Mutations in a minibinder against a NYN domain-containing protein

The target is a NYN domain-containing protein from Bacteria candidate phyla.

Target sequence: MNAPAPKNIAYIDGANLHKSISALGWKLDYRVFRRWLEQKYGVEAVYIFIGLIPAQRSLYLRLQEYGYVLVYKEVTYDGEGRVKGNCDADLVLKVTQDYYEGRIAQAILVASDGDYSSLVAFLKEKRVFRTLLSPSNNCSFLLRKLNIPIVYLNMLRGKLEKKNP

Starting binder: QRARSRSGRQISRLLEKVLIDFARRILLRRVRRSSGSSSSSSSRGSARIEAALERLRRRAPSMTLEQFVRVLRRLFRQV

Predicted complex (target, then binder):
């Protein structure tokens, strides 16, 4: 019965975040973003879901130094040499396990994809959902219709942009 | 009830439904993309996914969360 107290936890769809911010024309400062999550939402753990690409090893080491827990999977390549697969399933399953084990006080989701809508609705019903941070200005209607707090990261460019590219 | 079992906890019906619905959506989309232009190949792949998810749903009451999640991960790797 004496389980550890639940924590505020952020779950980041890493590919969606990177692609969406790049498409908006700026680069996210991941060190600043990690600190902002802690300061704004009291986040104690941050999981970022990414595909493992060997050429990006130095980025992964920096993310760990900044306080992200990397959740990645072995990537495969199609017949054209492109990265195959995504990490959205791993995100949903990790959130599910954390909820079931009583680890979540408030969840923050960093994603824009409507595929997460059922999970978000569930977390809201269980009163453990805090906010959606949308990397894309085109957040899915399936998420917007849930009557949840949504913050668009582009509106935070001034705080979160990498100053020294 | 002096000692608690270390066996995993059973998945709730509501959470089972959320995960099955999520998996169906993702796996069916993957089948459509991998099938290219063939509608009959897409239909066969979709039928296999639906059958696998129905089998998982029927077994879920006898599974721990860890067992349930392991089956879903295997399905995601295969598709």
């Amino acid at each position: 019965m004496n389980a550890p107290a639940p924590k505020n936890i952020a779950y980041i769809d890493g590919a969606n975040l990177h692609k969406s911010i790049s498409a908006l024309g700026w680069k996210l400062d991941y060190r600043v973003f990690r600190r902002w999550l802690e300061q704004k939402y009291g986040v104690e753990a941050v999981y970022i879901f990414i595909g493992l690409i060997p050429a990006q090893r130095s980025l992964y080491l920096r993310l760990q130094e900044y306080g992200y827990v990397l959740v990645y999977k072995e990537v495969t390549y199609d017949g054209e040499g492109r990265v195959k697969g995504n990490c959205d399933a791993d995100l949903v399953l990790k959130v599910t396990q954390d909820y079931y084990e009583g680890r979540i006080a408030q969840a923050i989701l960093v994603a824009s994809d409507g595929d997460y809508s059922s999970l978000v609705a569930f977390l809201k019903e269980k009163r453990v959902f805090r906010t959606l941070l949308s990397p894309s200005n085109n957040c899915s209607f399936l998420l917007r219709k849930l009557n949840i707090p949504i913050v668009y990261l582009n509106m935070l460019r001034g705080k979160l942009e990498k100053k020294n590219p | 009830q002096r000692a608690r079992s270390r066996s995993g906890r059973q998945i709730s019906r509501l959470l089972e439904k959320v995960l099955i619905d999520f998996a169906r959506r993702i796996l069916l989309r993957r089948v459509r993309r991998s099938s290219g232009s063939s509608s009959s190949s897409s239909s066969r792949g979709s039928a296999r996914i639906e059958a696998a998810l129905e089998r998982l749903r029927r077994r879920a009451p006898s599974m721990t969360l860890e067992q349930f999640v392991r089956v879903l991960r295997r399905l995601f790797r295969q598709v």

All structures and binding effects described here are computed predictions, and nothing has been measured.

The first mutant puts R30→Y and L72→V into the binder, and predicted binding is much weaker. In the starting design, R30 on helix 1 hydrogen-bonds to target N86 despite lying near the like-charged target K73, while L72 on helix 3 rests against target L93. The mutant cannot be placed reliably, so neither mutation can be singled out. The starting design remains the reference.

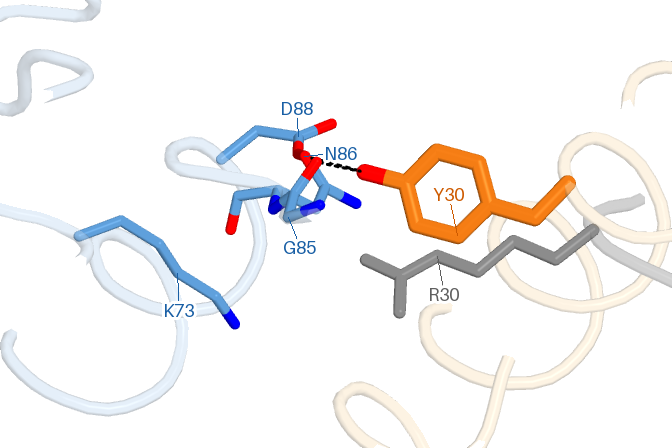
R30→Y, with the old side chain in gray, the new one in orange, and target K73, G85, N86 and D88 in blue. Throughout, dashed lines are the polar contacts of just the one model drawn; a bond that most other predictions lack is treated as absent in the text.

L72→M with R73→V, both on helix 3, also gives far weaker predicted binding. Methionine still lies against target L93, but the short valine only grazes it, and binder L65 loses target Q97. The long aliphatic stem of R73 may be useful cover for that leucine.

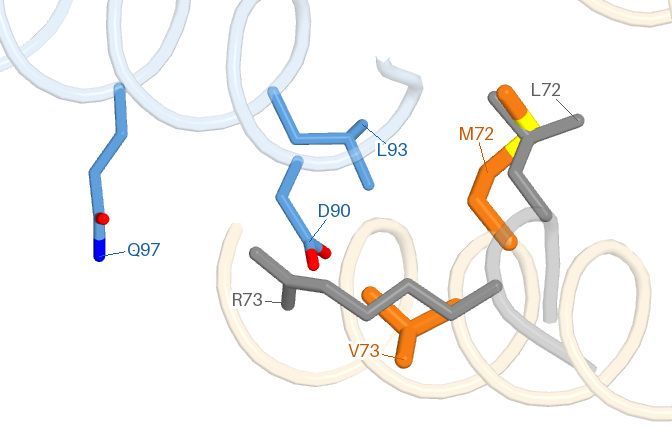
R73→V and L72→M beside target D90, L93 and Q97.

With R25→A and F76→L, predicted binding weakens sharply. In the reference, R25 on helix 1 leans on target D115, and F76 on helix 3 covers target A89. Both mutations shrink a contacting side chain, a plausible cost, though no dependable complex emerges to confirm it.

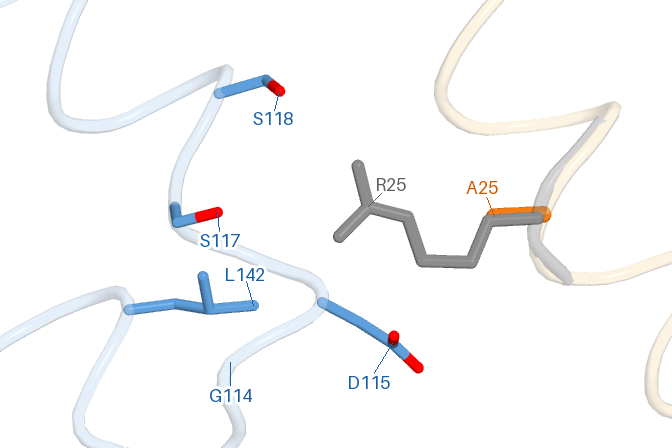
R25→A overlaid on the reference pose, near target G114, D115, S117, S118 and L142.

L14→D and R29→K, both on helix 1, leave predicted binding about the same. Aspartate keeps the leucine's contact with target F122 and adds a salt bridge to target K126, while lysine preserves the arginine's bridge to target D115. Binder V18 gains target L119, but binder R30 loses its hydrogen bond to target N86. The gains and losses may cancel, and neither mutation is kept.

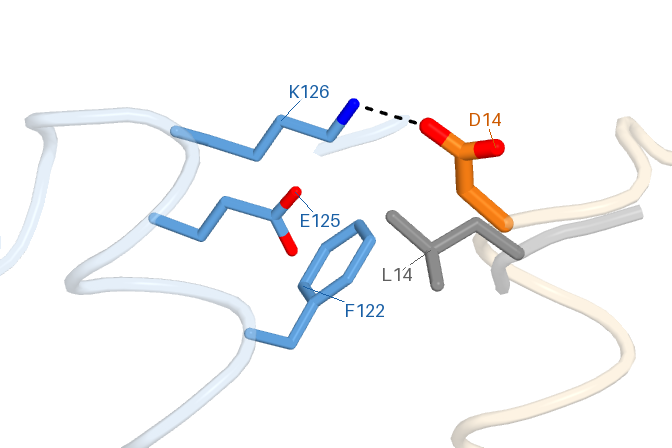
L14→D beside target F122, E125 and K126.

Pairing L19→F with R25→Q makes predicted binding much weaker. The original helix 1 residues meet target T96 and D115, respectively. A ring might crowd the first site, and glutamine removes a positive charge beside an acid, but the mutant has no reliable bound structure in which to check either idea.

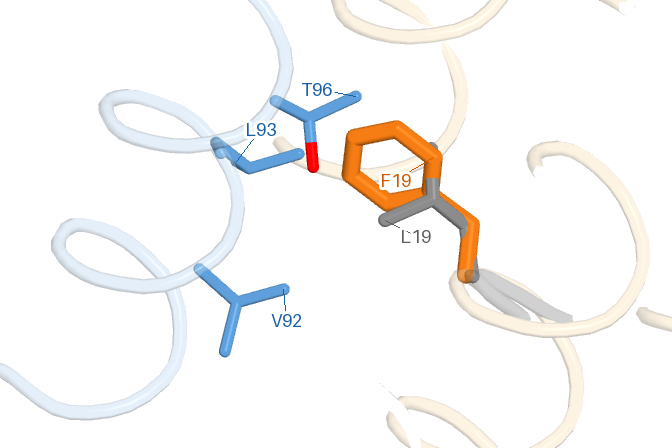
L19→F beside target V92, L93 and T96.

Next come V18→M, D21→A and V69→M, and predicted binding is stronger. On helix 1, M18 keeps the valine's contacts with target S118 and F122 and also reaches target L119, suggesting that a long, flexible side chain suits this largely hydrophobic patch. A21 brushes target S118, where the aspartate had no steady partner. On helix 3, M69 retains target L93, although both it and binder L65 lose target Q97. Binder L14 picks up target E125. The credit cannot be divided, and all three mutations pass into the new reference.

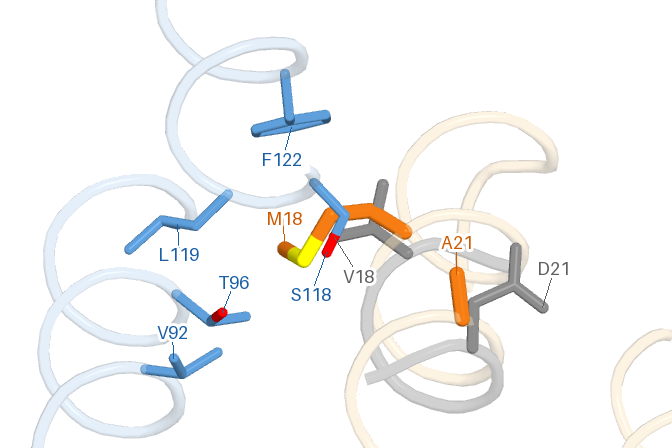
V18→M and D21→A with target V92, T96, S118, L119 and F122.

The mutant carrying L15→S and R25→P is predicted to bind far more weakly. L15 sits against target T96 and F122, whereas serine only skims target T96 and Y100. Proline gives up the salt bridge that R25 makes to target D115, just grazes target S118, and probably distorts the middle of helix 1. The binder shifts, its L14 moving from target F122 and E125 to Y100.

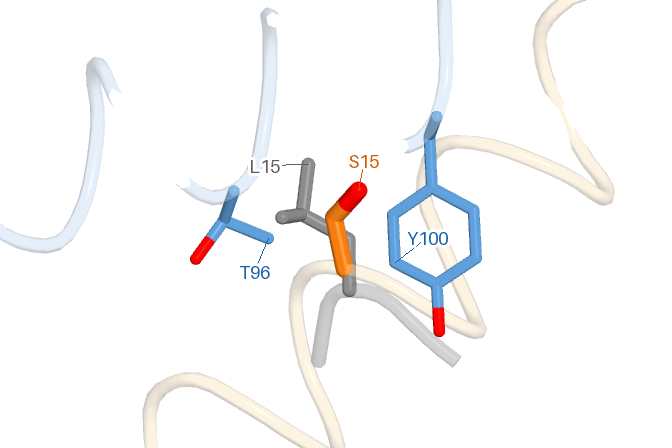
L15→S near target T96 and Y100, with the reference binder overlaid on the new pose.

Combining R6→Q, L14→F and I26→L weakens predicted binding greatly. In the loop before helix 1, glutamine loses the arginine's contact with target E101. F14 adds target K126 to the leucine's partners, and residue 26 moves from target D115 to D88 and A89. Meanwhile binder F22 loses target D88, and binder R25 no longer lies against target D115, so the new contacts may displace more valuable ones.

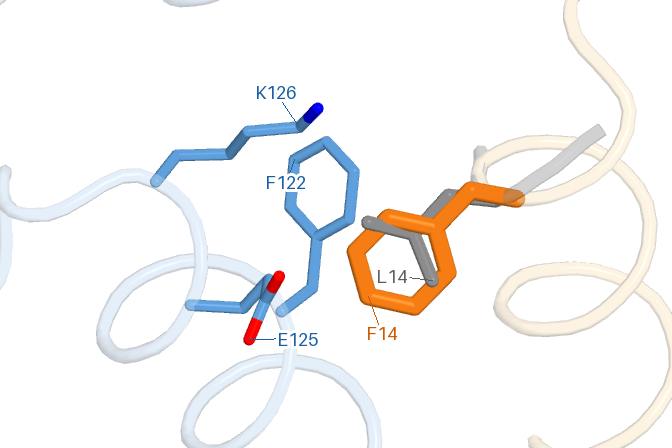
L14→F beside target F122, E125 and K126.

L14→P with I26→A yields stronger predicted binding and becomes the reference. Both positions now touch less: P14 loses target E125 and only brushes target F122, and A26 skims target D88 and D115, where isoleucine pressed on D115. However, binder M18 and F22 gain backbone hydrogen bonds with target S118, and binder R25 reaches target G114. Smaller side chains may let helix 1 settle closer, and proline is generally easier to accommodate near the start of a helix.

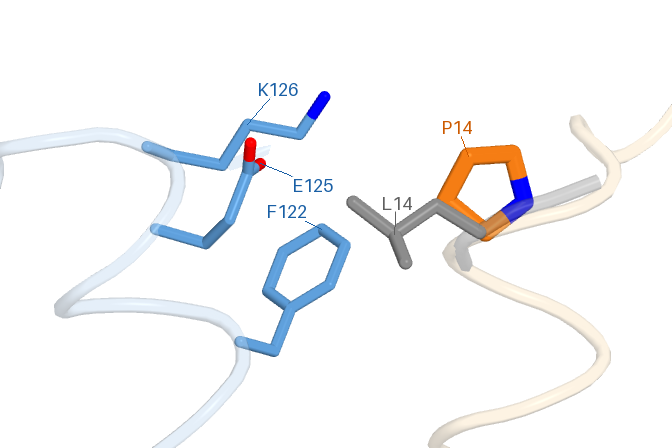
L14→P beside target F122, E125 and K126.

Predicted binding is essentially unchanged by R9→N and R25→K. In the loop, asparagine keeps only a trace of the arginine's contact with target Y100. Lysine stays against target D115 and hydrogen-bonds to target S117, but lacks the arginine's salt bridge and its reach to target G114 and L142. Another long cation thus seems acceptable at 25, although the reference stays as it is.

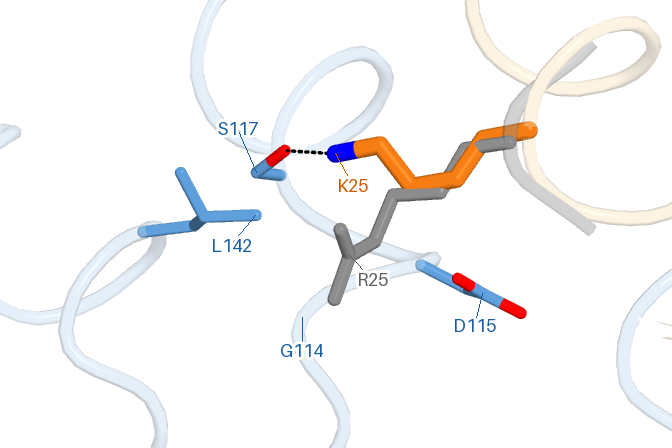
R25→K among target G114, D115, S117 and L142.

F22→M together with R25→L leaves predicted binding much weaker. In the reference, the F22 ring spans target D88, A89, V92 and D115. Methionine keeps target A89 and V92 and adds C87, but loses both aspartates and the backbone hydrogen bond with target S118. Leucine touches target D115 without being able to pair with its charge. The binder moves, as though these two residues help hold it in register.

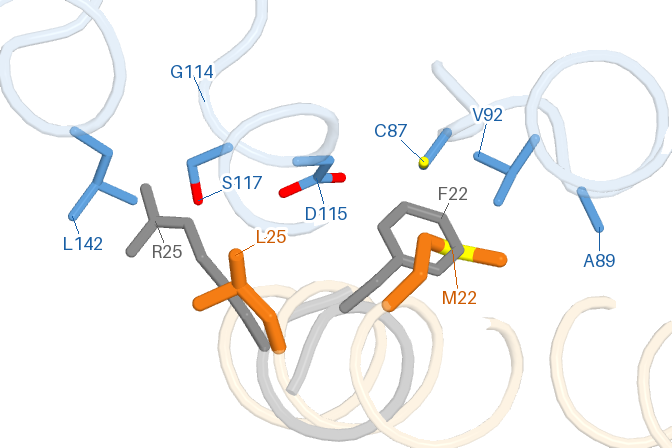
F22→M and R25→L with target C87, A89, V92, G114, D115 and L142.

For L19→V, R29→N and F76→L, the prediction is far weaker binding. V19 and L76 retain their respective partners, target T96 and A89. The clearest change is at 29, where arginine bridges to target D113 and D115 and the short, neutral asparagine hardly reaches D115. Binder R30 also loses a hydrogen bond to target N86 and its salt bridge to target D88, so lost charge pairing is a likely contributor.

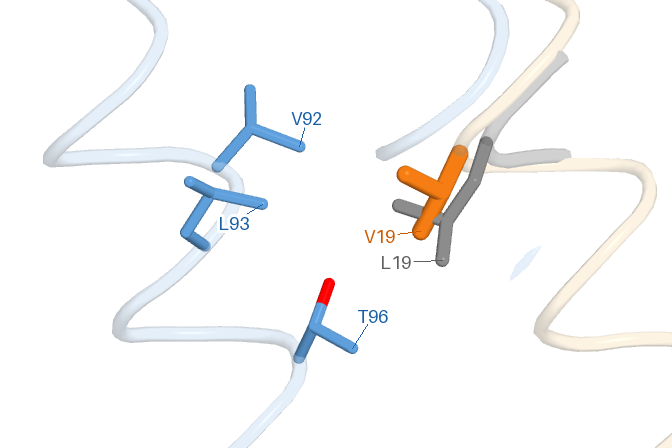
L19→V beside target V92, L93 and T96.

Introducing F22→V and R30→Y greatly weakens predicted binding. Of the phenylalanine's partners, valine holds only target V92. Tyrosine lies against target K84, giving up the arginine's hydrogen bonds to target N86 and salt bridge to target D88. Either the smaller footprint or the missing polar links could be responsible.

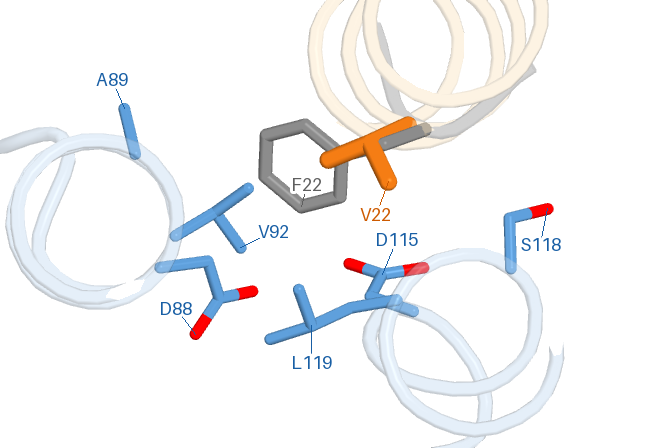
F22→V among target D88, A89, V92, D115, S118 and L119.

R6→K with F22→L is likewise predicted to bind much more weakly. In the reference, R6 lies along target E101 and hydrogen-bonds to its backbone, while F22 bridges two target helices. No trustworthy arrangement is found for the mutant, so it is only an inference that leucine, though hydrophobic, cannot replace the broad ring.

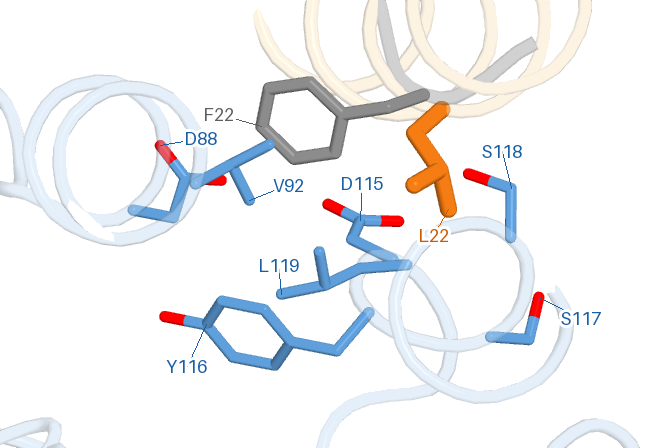
F22→L overlaid on the reference pose, near target D88, V92, D115, S118 and L119.

K17→P and the reversion A26→I give far weaker predicted binding. Neither lysine nor proline at 17 makes steady contact with the target, and isoleucine returns to target D115. Yet the binder shifts, and its M18 and F22 lose their backbone hydrogen bonds with target S118. A proline further into helix 1 may bend it, or the bulk at 26 may lift it away.

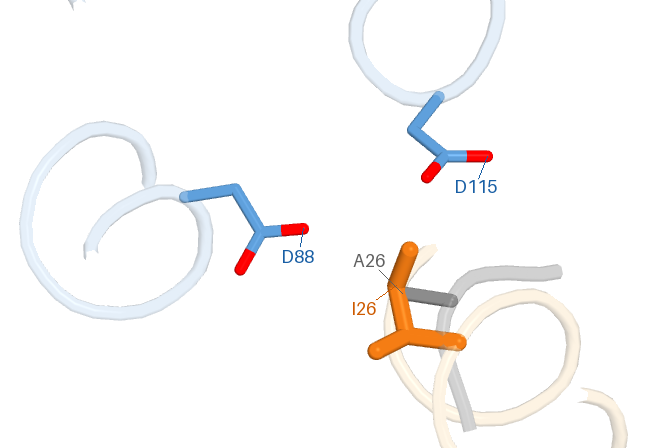
A26→I beside target D88 and D115.

With S7→L and L15→A, predicted binding becomes stronger, and this mutant is the new reference. The loop serine only grazes target Y100 and E101, whereas leucine lies against target Q97 and E101, presumably along their aliphatic stems. A15 keeps target Y100 but gives up target T96 and F122, which binder M18 and P14 respectively pick up. Binder R9 loses target Y100. The gain could come from the loop's new grip, from repacking around the alanine, or from both.

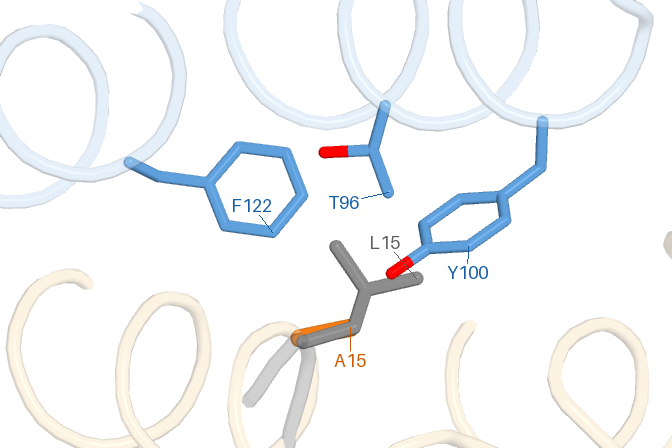
L15→A beside target T96, Y100 and F122.

The combination of L19→E, F22→L and M69→E makes predicted binding much weaker. In the reference, L19 lightly touches target V92, L93 and T96, and M69 covers the latter two. Two carboxylates would probably be costly on this mostly nonpolar surface, and the ring at 22 is gone too, but the mutant's placement is too uncertain to show new contacts.

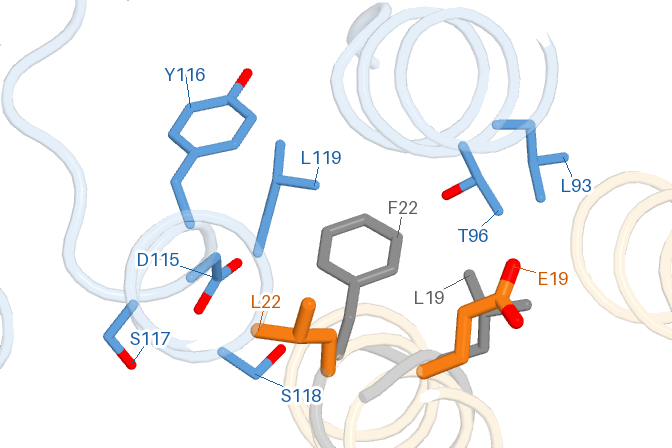
F22→L and L19→E overlaid on the reference pose, near target L93, T96, D115, S118 and L119.

S5→G and R6→M make no appreciable difference to predicted binding, and neither is carried forward. Glycine, like serine, only brushes target E101. Methionine trades the arginine's contact with target Y100 for light touches on target Y100 and E101, suggesting that these two loop positions contribute little here.

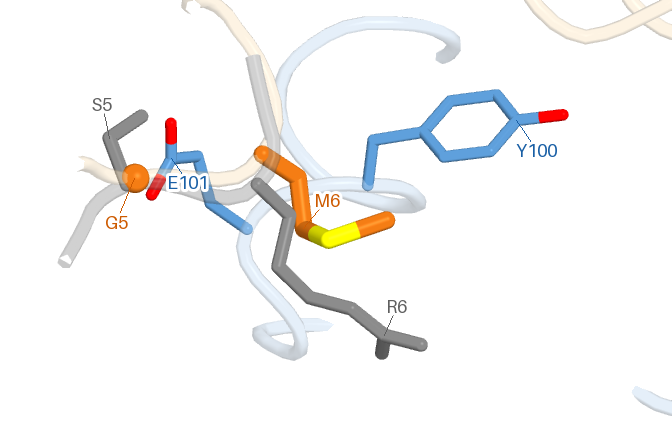
R6→M and S5→G beside target Y100 and E101.

The best design overall carries S7→L, L14→P, L15→A, V18→M, D21→A, I26→A and V69→M. Its predicted binding is far stronger than that of the starting design, and its interface is modelled with confidence.

Final binder: QRARSRLGRQISRPAEKMLIAFARRALLRRVRRSSGSSSSSSSRGSARIEAALERLRRRAPSMTLEQFMRVLRRLFRQV

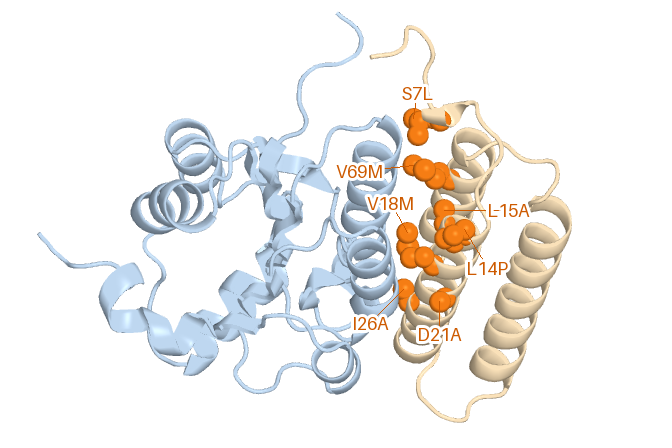
The whole final complex, with the target in pale blue, the binder in pale orange and the side chains that differ from the start as orange spheres.

Since every mutant combines mutations, preferences at single positions are inferences. The predictions favor a binder whose helix 1 presents an aromatic F22 to target D88, A89, V92 and D115, and a long hydrophobic M18 to target T96, S118, L119 and F122. They favor long cations facing target D88, D113 and D115: arginine at binder positions 25, 29 and 30, with lysine tolerated at the first two. Compact residues at binder positions 14, 15, 21 and 26 go with stronger predicted binding, as does a leucine at 7 against target Q97 and E101. On helix 3, binder L65, M69, R73 and F76 supply large side chains along the target helix from A89 to Y100.

The predictions disfavor replacing binder F22 or L19, removing those positive charges, trimming the contacting side chains of helix 3, facing target L93 and T96 with acids, and putting proline beyond the start of helix 1.